# Editing a minibinder against a Streptomyces DUF2690 protein

The target is a DUF2690 domain-containing protein from Streptomyces.

Target sequence: MATGLLAGMLIGAPASQGEPLTRGSLTKCSGFECRNKDSQRMECHIGVWTAAAAKVDGVHLELRYSPRCGAAWARITEGQVGDTARVEGPHNHSAARSITYDRDTYSPMVEAPYPAAARACVVLKDGGKEVCTPQGGASPLPAAVTDESKP

Starting binder sequence: MRRRIRAAIARLDDPASRARARALLRAAADGRVSIRRYNGNGDGELTLRATDPSGNFLQSVVLDLRQ

A model of the two together, with the target as the first chain:
């Protein structure tokens, strides 16, 4: 290894002076690095939005997308113990978590770097119904949110 | 209270997240959506959840009010 040349170049260090962002150190993972990790522990949940949603038998399902981490996960609410939140991402990767107490849970993350898409699914307890969202990611806002009328 | 929400939106480090949150507030001010506020599981987290006039879910965003 040309350690002396790399150290002598230290190009990374001088170049980094133009970008050093304290806030950048708050992102603990990006894209692939986020697979199977917890969105709150990785601080991906701040600024997250709901990229897609669905509902089944009163259970609310959201696909949550984190632009700062390039990752997505599924969240379910109004469920019951045994209901499972699952997220499916690119390269056939998925992650899931079941409600074990209360009425909600969220899955671990899958990678979803722009422009990749993911989708969320809920599987109701005891081999029950399965419903999935449409695919989503860094998609446009719904028209009702963006404008009083169509653009 | 509304001022705290606007400040939290400005602190988001991602431009897309800021734009979406601001668009939600504009749509609510124009009467195009209704917004409800939910405390998150963590202290200082706030979820803004928007529905259309029929009560159908449209969008949500998570803000950090701890600053």
């Amino acid at each position: 290894m040309a350690t002396g040349l790399l150290a002598g170049m230290l190009i990374g260090a001088p170049a980094s002076q133009g970008e050093p962002l304290t806030r950048g150190s708050l992102t603990k993972c990006s894209g692939f690095e986020c697979r199977n990790k917890d969105s709150q522990r990785m601080e991906c949940h701040i600024g997250v939005w709901t990229a897609a949603a669905a509902k089944v038998d009163g259970v609310h399902l959201e696909l949550r997308y984190s632009p700062r981490c390039g990752a997505a996960w599924a969240r379910i609410t109004e469920g019951q113990v045994g209901d499972t939140a699952r997220v499916e991402g690119p390269h056939n990767h998925s992650a899931a978590r079941s409600i074990t107490y209360d009425r909600d849970t969220y899955s671990p993350m899958v990678e979803a770097p722009y422009p990749a898409a993911a989708r969320a699914c809920v599987v109701l307890k005891d081999g029950g119904k399965e419903v999935c969202t449409p695919q989503g990611g860094a998609s446009p806002l719904p028209a009702a949110v963006t404008d009083e009328s169509k653009p | 209270m509304r001022r705290r929400i606007r400040a939290a939106i400005a602190r988001l480090d991602d431009p897309a997240s800021r734009a979406r949150a601001r668009a939600l507030l504009r749509a609510a001010a124009d009467g195009r959506v209704s917004i409800r506020r939910y405390n998150g599981n963590g202290d200082g987290e706030l979820t803004l959840r928007a529905t259309d006039p029929s009560g159908n879910f449209l969008q949500s965003v998570v803000l950090d009010l701890r600053q």

All structures here are computed, and so is every verdict on whether an edit strengthens, weakens or preserves binding; nothing is measured.

## Design 1: R to Y at position 20

Each design is made from, and compared with, the best so far, called the reference. In the starting binder, R20 extends from the second helix, lies against the target's W49 and L141, and hydrogen-bonds to the backbone of target S139.

With Y in its place, predicted binding is maintained, and the start remains the reference. Y20 loses the hydrogen bond but still meets W49 and L141, so its ring can probably stand in for arginine's flat end.

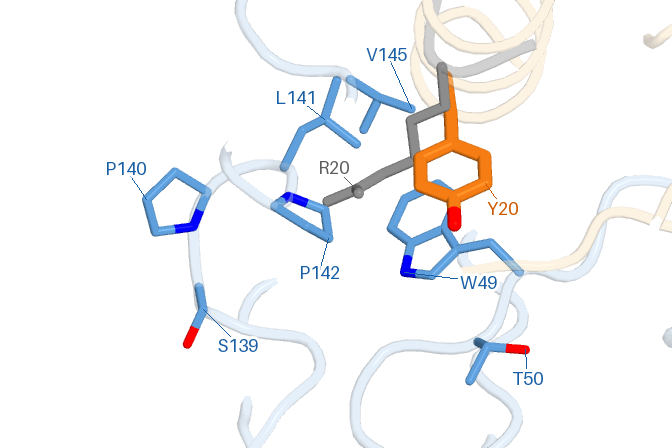
R to Y at binder position 20, with the old side chain in gray, the new one in orange, and target residues including W49, S139 and L141 in blue. Dashes in these pictures mark polar contacts in a single prediction; the text follows the consensus of the predictions, so the two can differ.

## Design 2: R to F at position 49

The binder's R49, on its second strand, only grazes the target's H60.

Predicted binding goes down with this edit, so it is dropped. The model cannot place the binder with confidence. Such a faint contact does not explain the loss, though a nonpolar ring may be a poor neighbor for charged target residues such as E62.

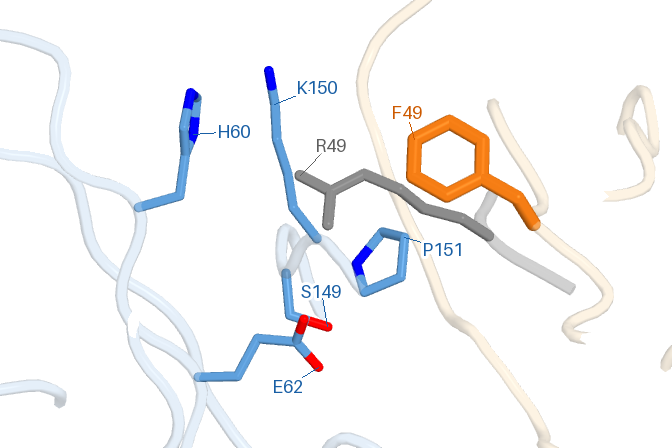
R to F at binder position 49, shown with target H60, E62 and K150.

## Design 3: Q to A at position 59

On the binder's third strand, Q59 rests against the target's W49 and T50 and hydrogen-bonds to the T50 backbone.

The A59 form is predicted to perform better than the reference, and replaces it. A59 merely brushes target L141. Binder L58 gains contact with target P142, while binder F57 leaves target A53. The contacts give no clear explanation, but a smaller side chain may let the strand settle more comfortably.

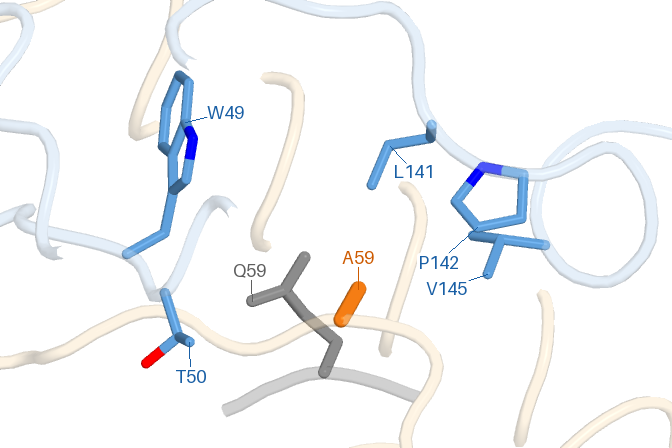
Q to A at binder position 59, shown with target W49, T50, L141 and P142.

## Design 4: R to F at position 20

In the new reference, the binder's R20 still lies against the target's W49 and L141.

With F here, predicted binding is greatly reduced, and R stays. No reliable binding arrangement emerges. F lacks only the hydroxyl of the tolerated Y, which suggests that this site wants a polar tip. However, Y was tried before position 59 changed, so the comparison is imperfect.

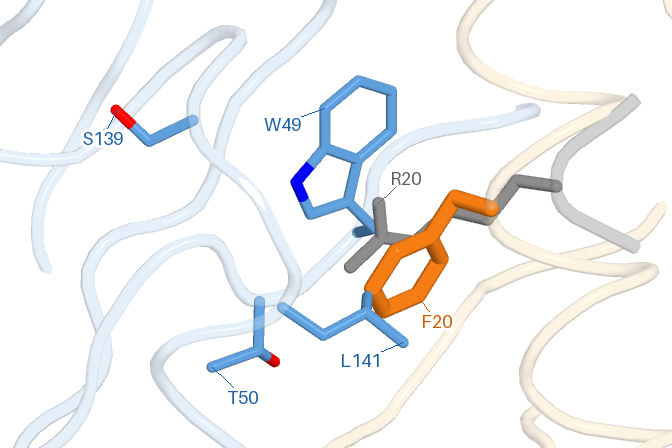
R to F at binder position 20, shown with target W49, S139 and L141.

## Design 5: V to I at position 62

The binder's V62, on the third strand, makes backbone-to-backbone hydrogen bonds with the target's G47 and V48, and also sits against V48.

Computed binding falls steeply, and the edit is discarded. The binder's placement becomes uncertain. Isoleucine adds just one carbon, but where two strands pair closely, that may be enough to push their backbones apart.

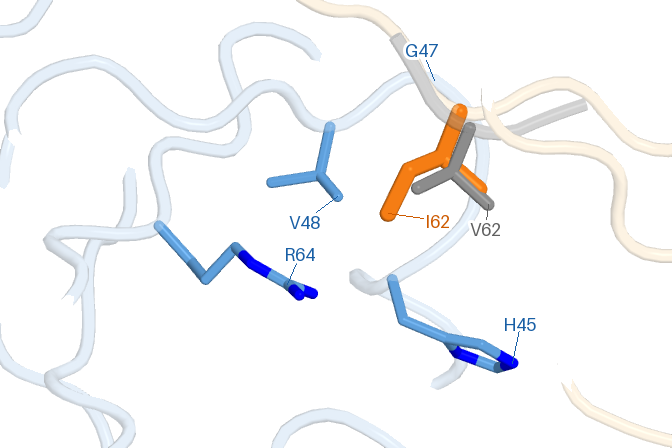
V to I at binder position 62, shown with target H45, G47, V48 and R64.

## Design 6: S to L at position 60

The binder's S60, on the same strand, hydrogen-bonds to the backbone of target T50.

Against the target, the L60 form is predicted to do worse than the reference, so S is retained. L60 leans on target R64, and the hydrogen bond is gone. The likely cost is trading a polar interaction for a greasy side chain beside a charge.

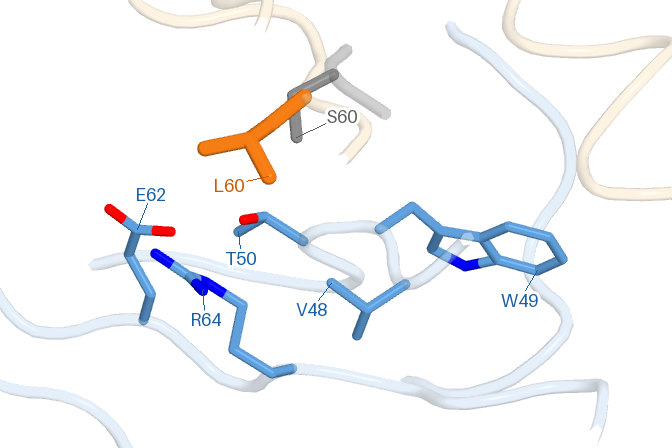
S to L at binder position 60, shown with target T50, E62 and R64.

## Design 7: L to H at position 12

L12 sits in a binder loop and makes only glancing contact with the target's I46 and G47.

With H at this position, predicted binding is greatly enhanced, and this design becomes the reference, carrying A59 along. H12 rests properly against I46. Its flat ring probably fits that surface better than branched leucine does, although the visible change is modest for so large a gain.

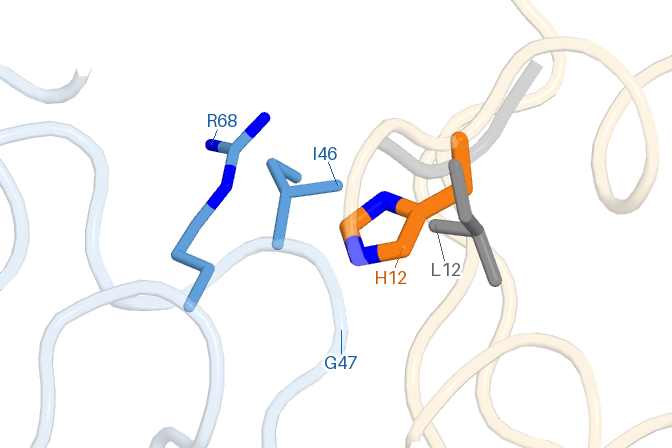
L to H at binder position 12, shown with target I46, G47 and R68.

## Design 8: R to K at position 20

This edit keeps the charge of the binder's R20, whose partners remain the target's W49 and L141.

Predicted binding drops sharply, and the reference stands. The model finds no dependable placement for the binder. Positive charge alone seems insufficient: lysine lacks the broad, flat group that both R and Y can offer to the target.

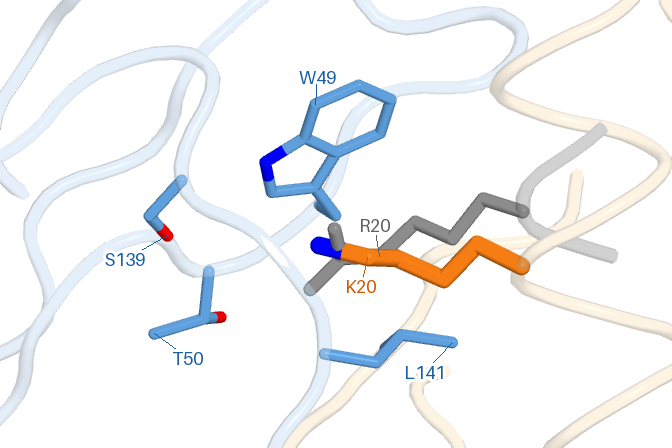
R to K at binder position 20, shown with target W49, S139 and L141.

## Design 9: H to T at position 12

The binder's H12 lies against the target's I46.

The T12 form performs far worse than the reference in the prediction, so H stays. T12 only skims target G47. Binder A16 also loses contact with target P67, and binder V61 with target G47. Threonine is probably too short to reach I46, and the neighboring interface appears to loosen as a result.

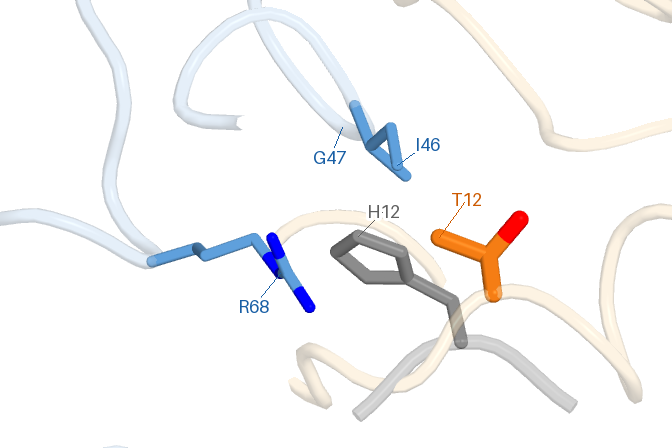
H to T at binder position 12, shown with target I46, G47 and R68.

## Design 10: D to P at position 64

The binder's D64, late in the third strand, also touches the target's I46.

With proline there, modelled binding is much reduced, and the edit is set aside. P64 still meets I46, but the binder sits differently on the target. Proline restricts the backbone and has no amide hydrogen, so it may distort the strand that pairs with the target.

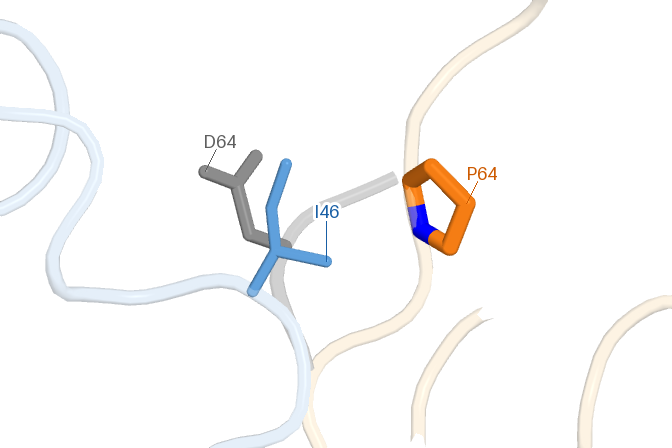
D to P at binder position 64, shown with target I46 and the old binder laid onto the new pose.

## Design 11: E to I at position 45

From the binder's second strand, E45 hydrogen-bonds to the target's H45 and contacts the target's I46.

Predicted binding goes far down, so E is kept. The model no longer settles on a trustworthy complex. Isoleucine might seem a good partner for I46, but it cannot replace the hydrogen bond to H45, which probably matters more.

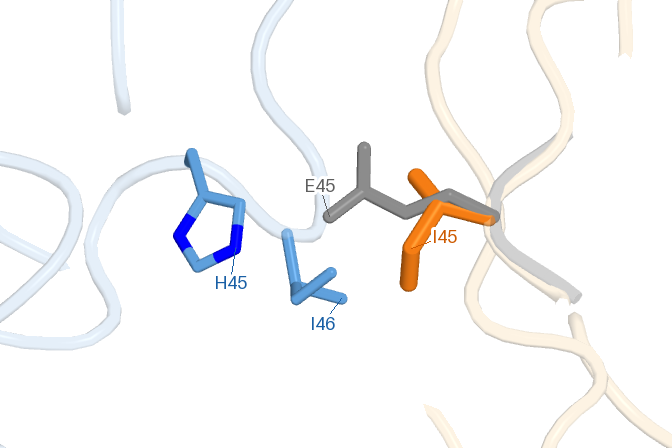
E to I at binder position 45, shown with target H45 and I46, the variant laid onto the earlier design's pose.

## Design 12: D to Q at position 13

The binder's loop residue D13 forms a salt bridge with the target's R68.

The Q13 form is expected to bind far less well than the reference and is not carried forward. Its position on the target is unresolved. Glutamine is polar but neutral, and longer than aspartate, so losing the charge pair is the likely cause.

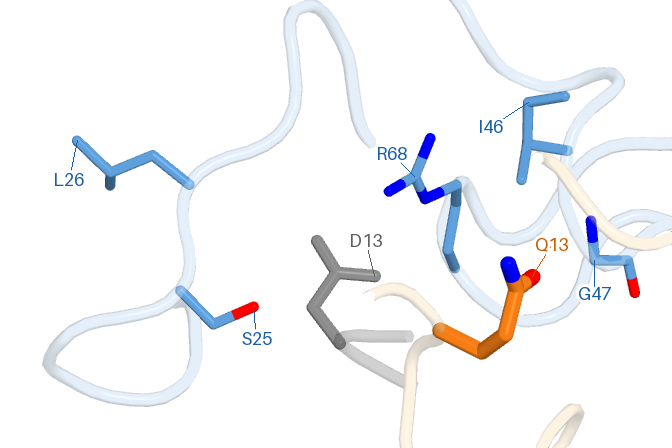
D to Q at binder position 13, shown with target I46, G47 and R68, the variant laid onto the earlier design's pose.

## Design 13: S to D at position 17

S17, on the binder's second helix, nestles against the target's G47 and hydrogen-bonds to its backbone.

With D substituted, predicted binding is severely weakened, and the reference is unchanged. No convincing docked arrangement results. Glycine lets a partner approach closely, and aspartate probably brings too much bulk and charge into that gap. It also cannot donate a hydrogen bond as serine's hydroxyl can.

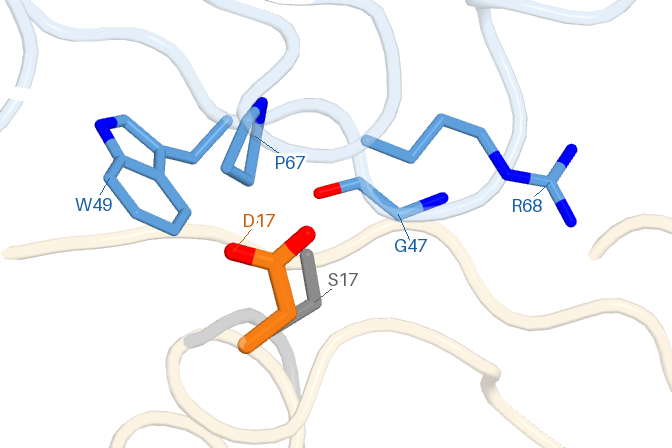
S to D at binder position 17, shown with target G47, W49, P67 and R68, the variant laid onto the earlier design's pose.

## Design 14: S to D at position 60

The binder's S60 still hydrogen-bonds to the backbone of target T50.

Computed binding goes up, and this design becomes the reference, keeping H12 and A59. D60 preserves that bond, adds a hydrogen bond and close contact with the T50 side chain, and forms a salt bridge with target R64. Binder V62 gains contact with target I46, while binder L58 leaves target P142. Aspartate probably succeeds because it complements both T50 and R64, which leucine could not.

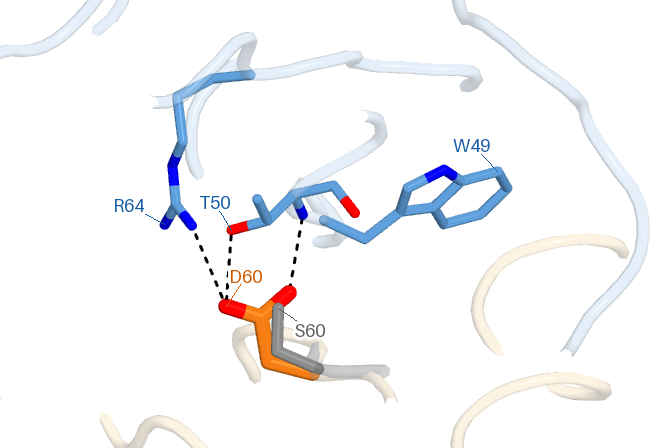
S to D at binder position 60, shown with target W49, T50 and R64.

## Design 15: V to A at position 61

The binder's V61, on the third strand, sits against the target's G47.

The A61 form fares far worse than the reference in the prediction and is dropped. A61 just grazes target V48. The binder also loses its D60 salt bridge to target R64, its A16 contact with target P67 and its V62 contact with target I46. Valine's bulk and preference for strands probably hold this whole region in position.

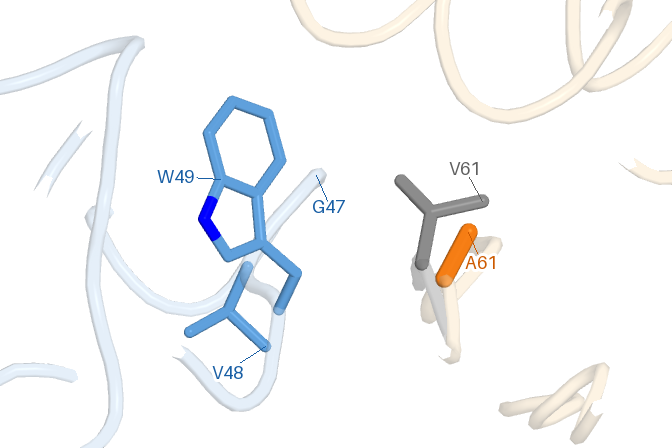
V to A at binder position 61, shown with target G47, V48 and W49.

## Design 16: R to Q at position 32

From a binder loop, R32 hydrogen-bonds to the backbone of the target's V145 and D147 and lies along its D147 and E148.

With Q here, predicted binding is reduced, so R remains. Q32 makes only slight contact with target A144, and binder V62 loses touch with target I46. Glutamine seems to lack the reach and positive charge that suit this acidic stretch.

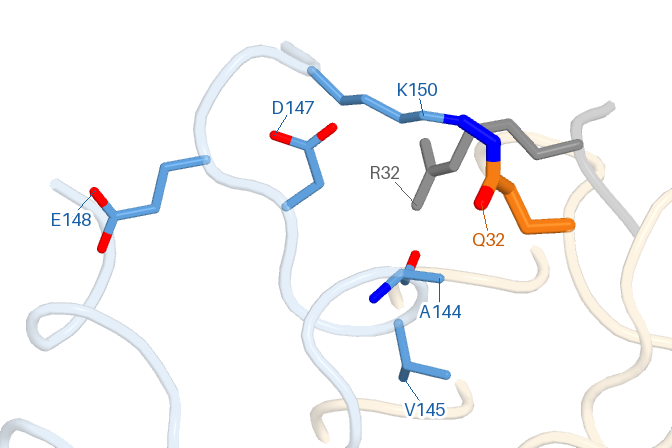
R to Q at binder position 32, shown with target A144, V145, D147 and E148.

## Design 17: R to D at position 20

The binder's R20 continues to rest on the target's W49 and L141.

Predicted binding falls heavily, and R is retained. The model cannot position the binder reliably. Short, negative aspartate is probably unable to cover these nonpolar residues. Together, the variants here suggest a need for a long side chain with a flat group and a polar tip.

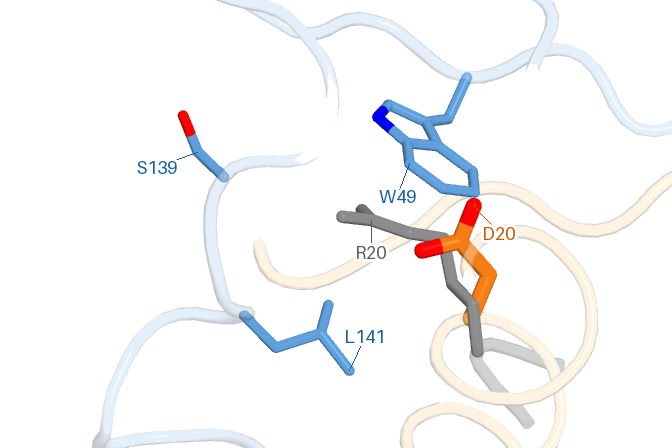
R to D at binder position 20, shown with target W49, S139 and L141, the variant laid onto the earlier design's pose.

## The best design

Design 14 is the best overall. It combines L to H at position 12, Q to A at position 59 and S to D at position 60. It is predicted to bind far better than the start, and its interface is modelled with confidence.

Final binder sequence: MRRRIRAAIARHDDPASRARARALLRAAADGRVSIRRYNGNGDGELTLRATDPSGNFLADVVLDLRQ

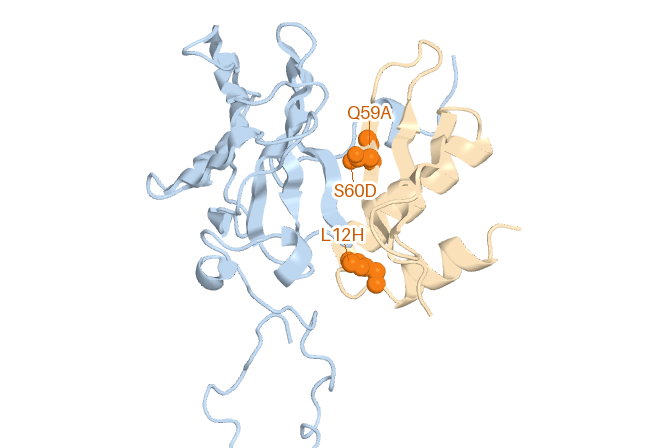
The final complex, with the target in pale blue, the binder in pale orange and the side chains that differ from the start as orange spheres.

## What this target wants from a binder

The predictions favor a binder strand paired with the target's G47 and V48. On that strand, they prefer small A at 59, acidic D at 60 facing target T50 and R64, and V at both 61 and 62. Leucine at 60, shrinking 61, enlarging 62 and proline at 64 are all disfavored.

Around the target's H45 to G47, they favor binder H12 against I46, hydrogen-bonding E45 beside H45, and small S17 against G47. Binder D13 should keep its charge for target R68. Avoid T at 12, Q at 13, D at 17 and I at 45.

Over the target's W49 and L141, the predictions favor R at binder position 20. Y is tolerated in the starting design, whereas F, K and D fare badly in later ones. They also prefer binder R32 to Q along the target's V145 to E148, and binder R49 to F; in the final model, R49 forms a salt bridge with target E62 despite lying near the positive R64 and R75. Binder L24, A27 and L58 add nonpolar contact with target V145, though no edit tests their contribution.